The starting design is a nanobody (VHH) modelled against a mostly helical surface of TraR, a conjugal transfer protein from Gammaproteobacteria.

Target sequence: MNEQLKQQLHLQLQQMLESLLAQIAAQTSDVQVVELDQSRLGRLSRIDALQGQQMELETARRKQHQLQVIEGALLRINSDEYGSCFVCGEDIDLNRLMFDPTVTRCINCS

Starting nanobody: QVQLQESGGGLVQAGGSLRLSCAGSGRTSSIKLVAWFRQAPGKEREFVSSIYLLFDVTVYRDSVKGRFTIARDNAANAVYLQMNSLKPEDTAVYYCAAIVSVTGEMYWGQGTQVTVSS

Residues are numbered sequentially along each chain, not by an antibody scheme. All structures and binding effects here are computed estimates that experiments would have to confirm.

In CDR2, Y52 lies against the target's L17, L21 and L67 and hydrogen-bonds to its E71. The binder's L54 and F55 also rest on E71, with F55 reaching the target's L74 and L75, while V57 and V59 between them cover the target's L17, E18, L21 and A22. From CDR1, K32 forms a salt bridge with E71 and L33 touches L21. In CDR3, V102 meets the target's Q64 and M106 its T28. The framework contributes F37, on the target's T28, and F47, which sits on A25 and makes a backbone hydrogen bond to S29. The binder's E44 lies near a like charge, the target's D30.

Each candidate mutates the running best, initially this design, and is compared with it.

## Candidate 1: K32R and V59I

Carrying K32R in CDR1 and V59I in CDR2, the binder is predicted to attach less firmly. K32 pairs with the target's E71, and V59 rests on the target's L21 and A22. Both mutations are conservative, yet the candidate has no reliable pose, and this result cannot separate their effects. The starting design stays.

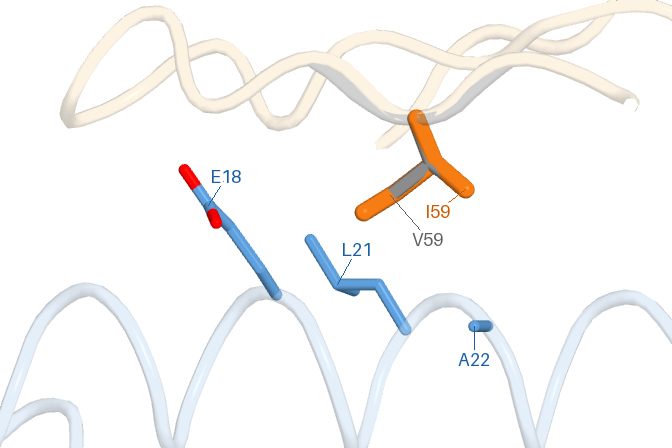
V59I is overlaid on the earlier pose, with the old side chain gray, the new one orange and the target's E18, L21 and A22 blue. Throughout, dashed lines are the polar contacts of just the one model drawn; the text counts only contacts that most of the models share.

## Candidate 2: V57T and T58G

Upon V57T and T58G in CDR2, the complex is expected to form less readily. V57 lies against the target's L17, E18 and L21, whereas T58 only grazes E18. No dependable pose emerges. Threonine brings a hydroxyl to a largely greasy patch and glycine may loosen the backbone, so either could be responsible. Neither is kept.

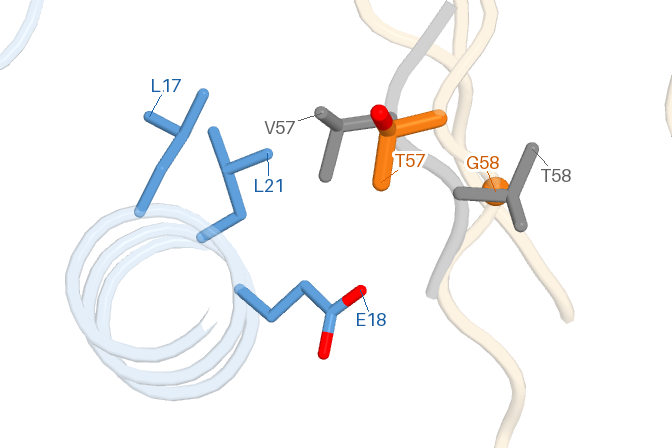
V57T and T58G are overlaid on the earlier pose beside the target's L17, E18 and L21.

## Candidate 3: V59I

Computed against the running best, V59I alone is negative for binding, and the pose is again uncertain. Isoleucine is just one carbon larger than valine, which suggests that the space over the target's L21 and A22 is already filled. This mutation could by itself account for candidate 1, and V59 stays.

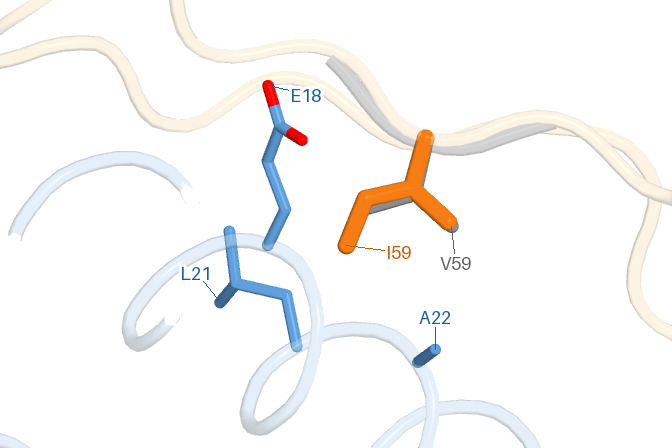
V59I is overlaid on the earlier pose near the target's E18, L21 and A22.

## Candidate 4: Y52D and L53V

With Y52D and L53V in CDR2, the binder is predicted to hold the target less firmly. L53 has no steady contact, but Y52 touches the target's L17, L21 and L67 and hydrogen-bonds to E71. Aspartate removes the ring and puts a negative charge near that glutamate, a plausible reason why no convincing pose appears, although L53V is not tested separately. Both are dropped.

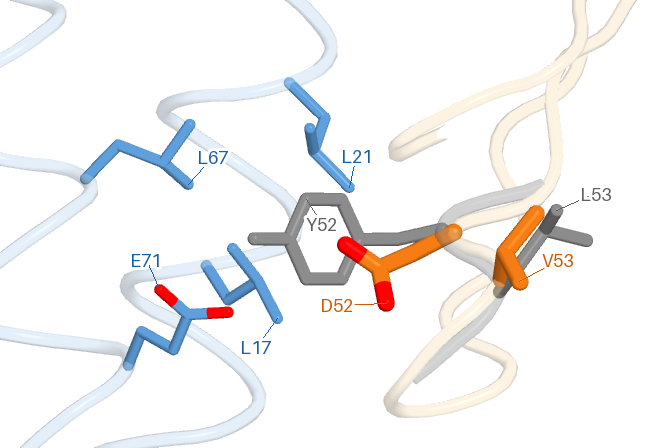
Y52D and L53V are overlaid on the earlier pose with the target's L17, L21, L67 and E71.

## Candidate 5: K32R and L33I

Upon K32R and L33I in CDR1, the modelled complex forms far more readily. R32 keeps the salt bridge to the target's E71, and I33 touches the target's I24 as well as L21. CDR3 also gains: V102 makes a backbone hydrogen bond to the target's Q64, and T103 settles on its A60.

Isoleucine's branching may fit this nonpolar surface better, and arginine offers a broader charged group to the glutamate, but the credit belongs to the pair. This candidate becomes the running best.

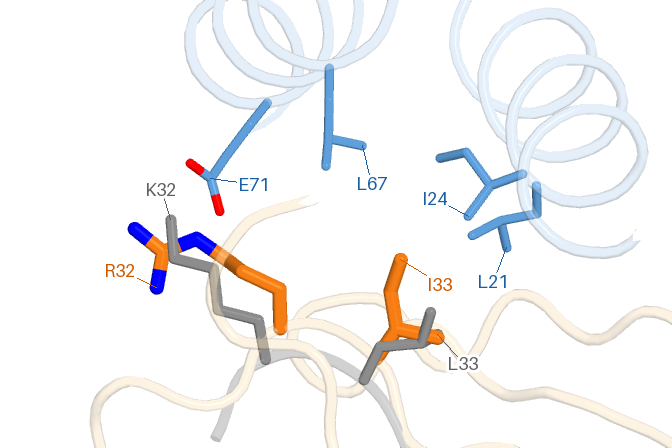
K32R and L33I are shown with the target's L21, I24, L67 and E71.

## Candidate 6: Y52N

Set against the running best, Y52N is computed to be strongly negative for binding. No trustworthy pose is found. Asparagine can donate a hydrogen bond, but it is probably too short and polar to replace a ring lying across the target's L17, L21 and L67. Y52 stays.

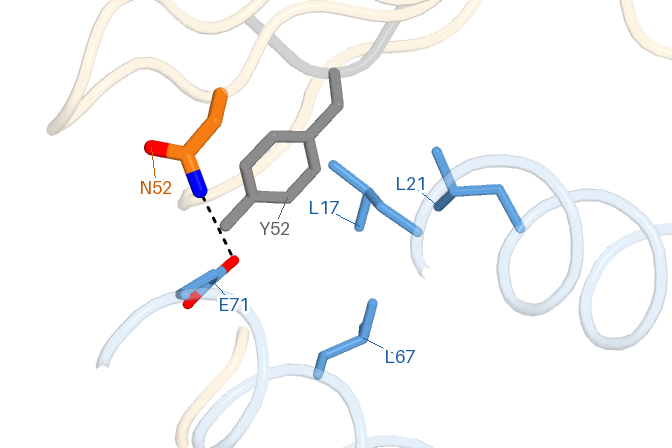
Y52N is shown with the target's L17, L21, L67 and E71.

## Candidate 7: S101A

Carrying S101A in CDR3, the binder is expected to attach less firmly. Serine only brushes the target's Q64, and alanine brushes Q64 and Q68. The losses fall next door, where the binder's V102 leaves the target's I24 and A60, and T103 also leaves A60. A polar side chain at 101 may help position the loop. The mutation is not kept.

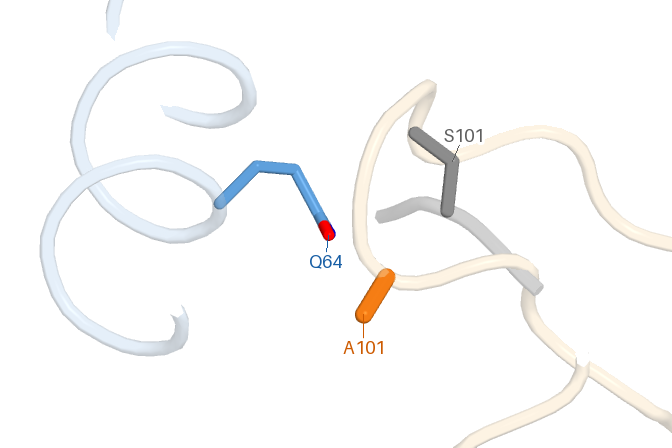
S101A is shown beside the target's Q64.

## Candidate 8: S101R

Upon S101R, the complex is predicted to form more readily. Where serine hardly reaches the target's Q64, arginine lies against it. A long side chain with a polar tip seems to suit this glutamine, adding contact while keeping the polarity that alanine lacks. S101R joins K32R and L33I in the running best.

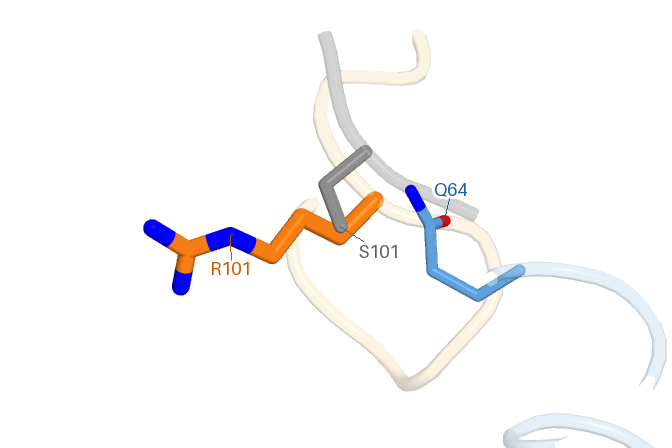
S101R is shown beside the target's Q64.

## Candidate 9: Y52N and I99R

For Y52N in CDR2 with I99R in CDR3, the computed outcome is strongly negative for binding. I99 makes only glancing contact with the target's I24 and T28, while Y52 bridges its leucine patch and E71. The candidate has no reliable pose. Y52N did the same alone, so this says little about I99R. The running best is unchanged.

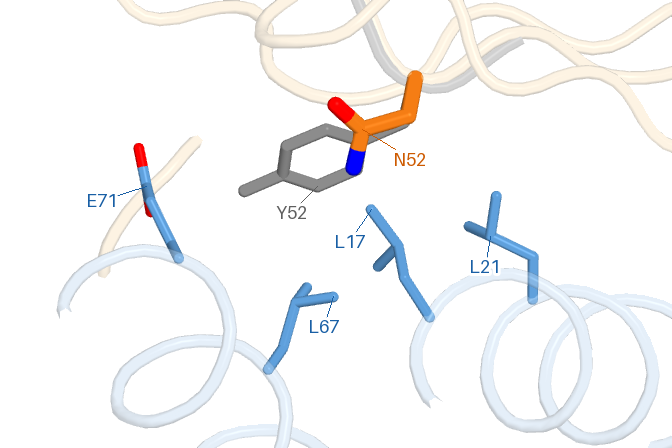
Y52N is overlaid on the earlier pose with the target's L17, L21, L67 and E71.

## Candidate 10: V57M and G104L

With V57M in CDR2 and G104L in CDR3, the binder is predicted to attach far less firmly. V57 sits on the target's L17, E18 and L21, and G104 has no lasting contact. Methionine might crowd that patch, or leucine might prevent a loop shape that glycine allows. With no credible pose to inspect, the cause remains open, and both are discarded.

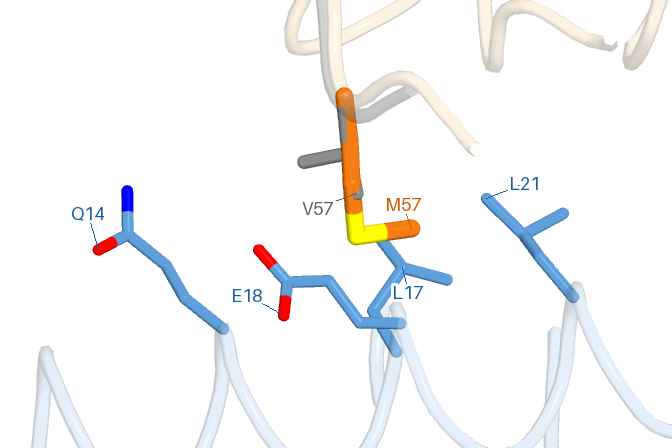
V57M is overlaid on the earlier pose near the target's Q14, L17, E18 and L21.

## Candidate 11: I31V and Y52N

Upon I31V in CDR1 and Y52N in CDR2, the complex is expected to form far less readily. Position 31 makes no steady contact with either side chain. The binder adopts a different pose, in which N52 touches and hydrogen-bonds to the target's E71 but has lost L17, L21 and L67. Neither mutation is carried forward.

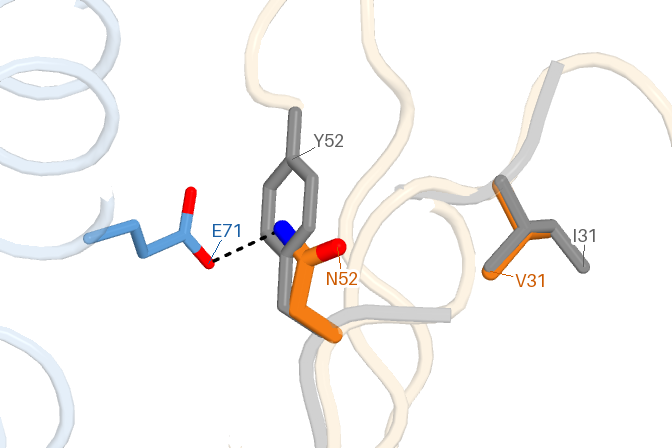
I31V and Y52N are shown with the target's E71, the old binder laid onto the new pose.

## Candidate 12: Y52N

Computed on the running best, which now includes R101, Y52N alone is strongly negative for binding. The pose shifts, and N52 retains only the hydrogen bond to the target's E71. That bond appears insufficient without the ring's packing against the target's leucines, and I31V is not needed to explain the previous result. Y52 is retained.

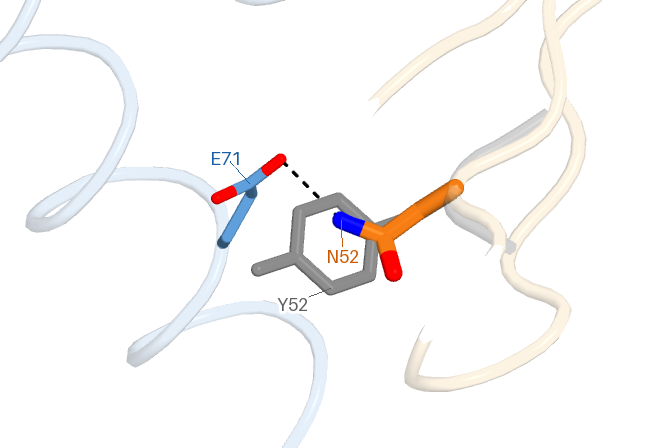
Y52N is shown with the target's E71, the old binder laid onto the new pose.

## Candidate 13: Y52M and F55Y

Carrying Y52M and F55Y in CDR2, the binder is predicted to grip far less firmly. In an altered pose, M52 lies on the target's E71 and L75, without tyrosine's hydrogen bond or its contacts with L17, L21 and L67. Y55 keeps the target's L75 but loses E71 and L74. Methionine lacks both ring and hydroxyl, and the hydroxyl added at 55 may be unwelcome among leucines. Their shares cannot be separated, and neither is kept.

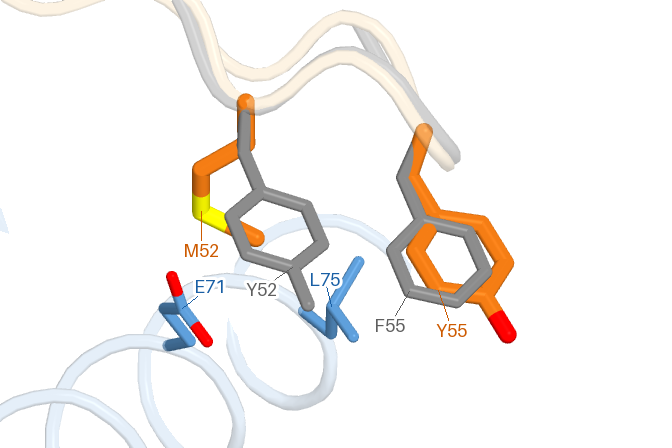
Y52M and F55Y are shown with the target's E71 and L75, the old binder laid onto the new pose.

## Candidate 14: F55A and V59G

Upon F55A and V59G in CDR2, the modelled complex forms far less readily, with no dependable pose. F55 covers the target's E71, L74 and L75, and V59 covers its L21 and A22. Both mutations strip away nonpolar bulk, probably leaving gaps over two separate patches. The running best stands.

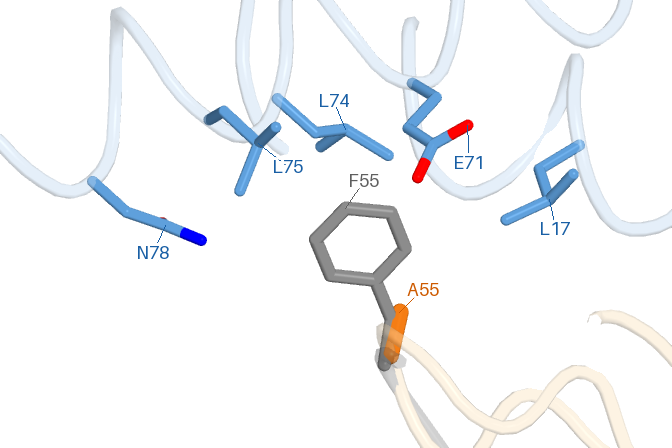
F55A is overlaid on the earlier pose near the target's L17, E71, L74, L75 and N78.

## Candidate 15: I99R

Compared with the running best, I99R alone is computed to be about flat for binding. Isoleucine skims the target's I24 and T28, whereas arginine hydrogen-bonds to T28. Elsewhere, the binder's F55, V102 and M106 gain contact with the target's L17, Q64 and T28 respectively, while L54 loses the target's L75. New contacts need not add up to a predicted gain, perhaps because confining a flexible, charged side chain has its own cost. I99 stays.

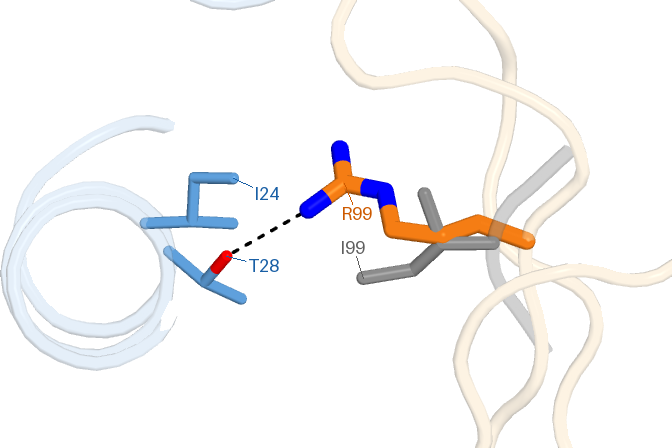
I99R is shown with the target's I24 and T28.

## Candidate 16: I33L and F55N

With I33L in CDR1 and F55N in CDR2, the binder is expected to attach far less firmly. I33L restores the starting residue over the target's L21, while F55N swaps the ring on the target's E71, L74 and L75 for a small polar amide. No convincing pose results. Losing the ring is a plausible cause, but the reversion may contribute too. Both are dropped.

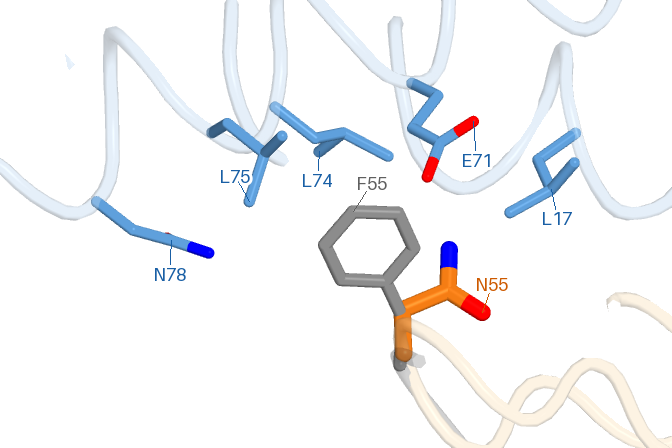
F55N is overlaid on the earlier pose near the target's L17, E71, L74, L75 and N78.

## Candidate 17: E105P and M106T

Upon E105P and M106T in CDR3, the complex is predicted to form more readily. Neither new residue steadily touches the target, and of the old pair only M106 grazes its T28. The gains are nearby: the binder's V102 and T103 lie against the target's Q64, and framework W108 meets T28.

Proline restricts the backbone and threonine is more compact than methionine, so the pair may shape the loop in a way that presents its neighbours better. Both enter the running best.

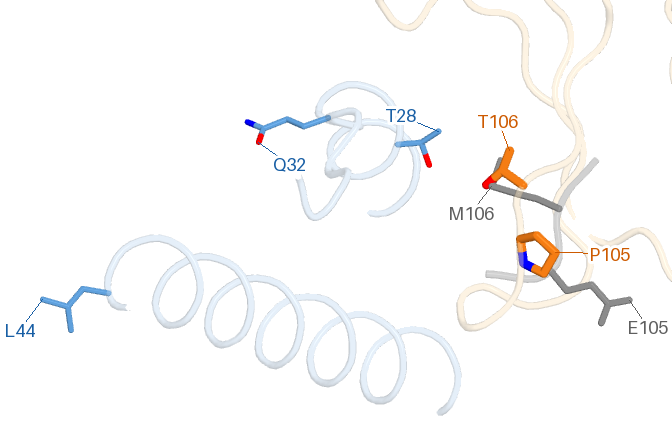
E105P and M106T are shown with the target's T28, Q32 and L44.

## Candidate 18: I33L and Y52W

For I33L in CDR1 with Y52W in CDR2, the computed outcome is strongly negative for binding. L33 keeps the target's L21 but loses I24. W52 touches the target's L17 and L67, as tyrosine does here, and adds L21, but the hydrogen bond to E71 is gone. The binder's T103 also leaves the target's Q64. A larger ring seems not to make up for these losses, though neither mutation is isolated. Neither is kept.

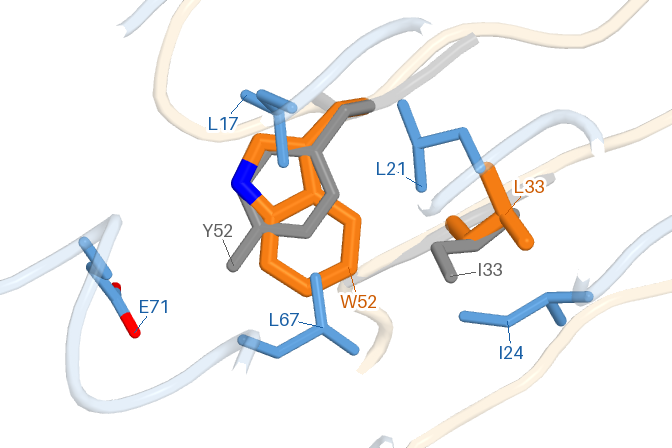
I33L and Y52W are shown with the target's L17, L21, I24, L67 and E71.

## The resulting design

The best design overall is candidate 17, carrying K32R, L33I, S101R, E105P and M106T. Its interface is modelled with confidence, and it is predicted to bind far better than the starting nanobody.

Final nanobody: QVQLQESGGGLVQAGGSLRLSCAGSGRTSSIRIVAWFRQAPGKEREFVSSIYLLFDVTVYRDSVKGRFTIARDNAANAVYLQMNSLKPEDTAVYYCAAIVRVTGPTYWGQGTQVTVSS

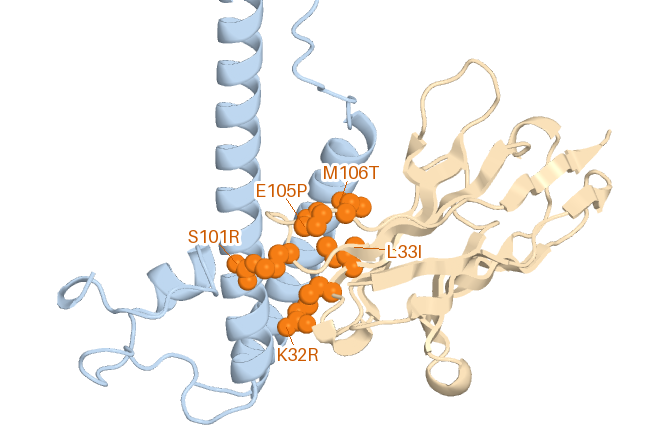
The whole final complex is shown with the target pale blue, the binder pale orange and the side chains that differ from the start as orange spheres.

## What TraR wants from a binder

The predictions favor nonpolar cover for the target's L17, L21, I24, L67, L74 and L75, together with polar partners for its E71. The binder's Y52 does both jobs, with a ring on the leucines and a hydrogen bond to the glutamate. R32 supplies the salt bridge to E71, and its partner mutation I33 covers L21 and I24. In CDR2, the favored arrangement keeps L54 against E71, an aromatic F55 reaching L74 and L75, and compact valines at 57 and 59.

For CDR3, the predictions favor a long polar R101 against the target's Q64, with V102 and T103 lying over A60 and Q64. P105 and T106 appear to help indirectly, as a pair. Framework F37, F47 and W108 extend the nonpolar contact to the target's A25, T28 and S29.

The clearest things to avoid are asparagine at 52, isoleucine at 59 and alanine at 101, each predicted to weaken binding on its own, while arginine at 99 brings no predicted gain. Every other replacement tried at 52, 55 or 57 also fares worse, though always alongside a second mutation. Overall, the predictions favor preserving CDR2 and refining the fit through CDR1 and CDR3.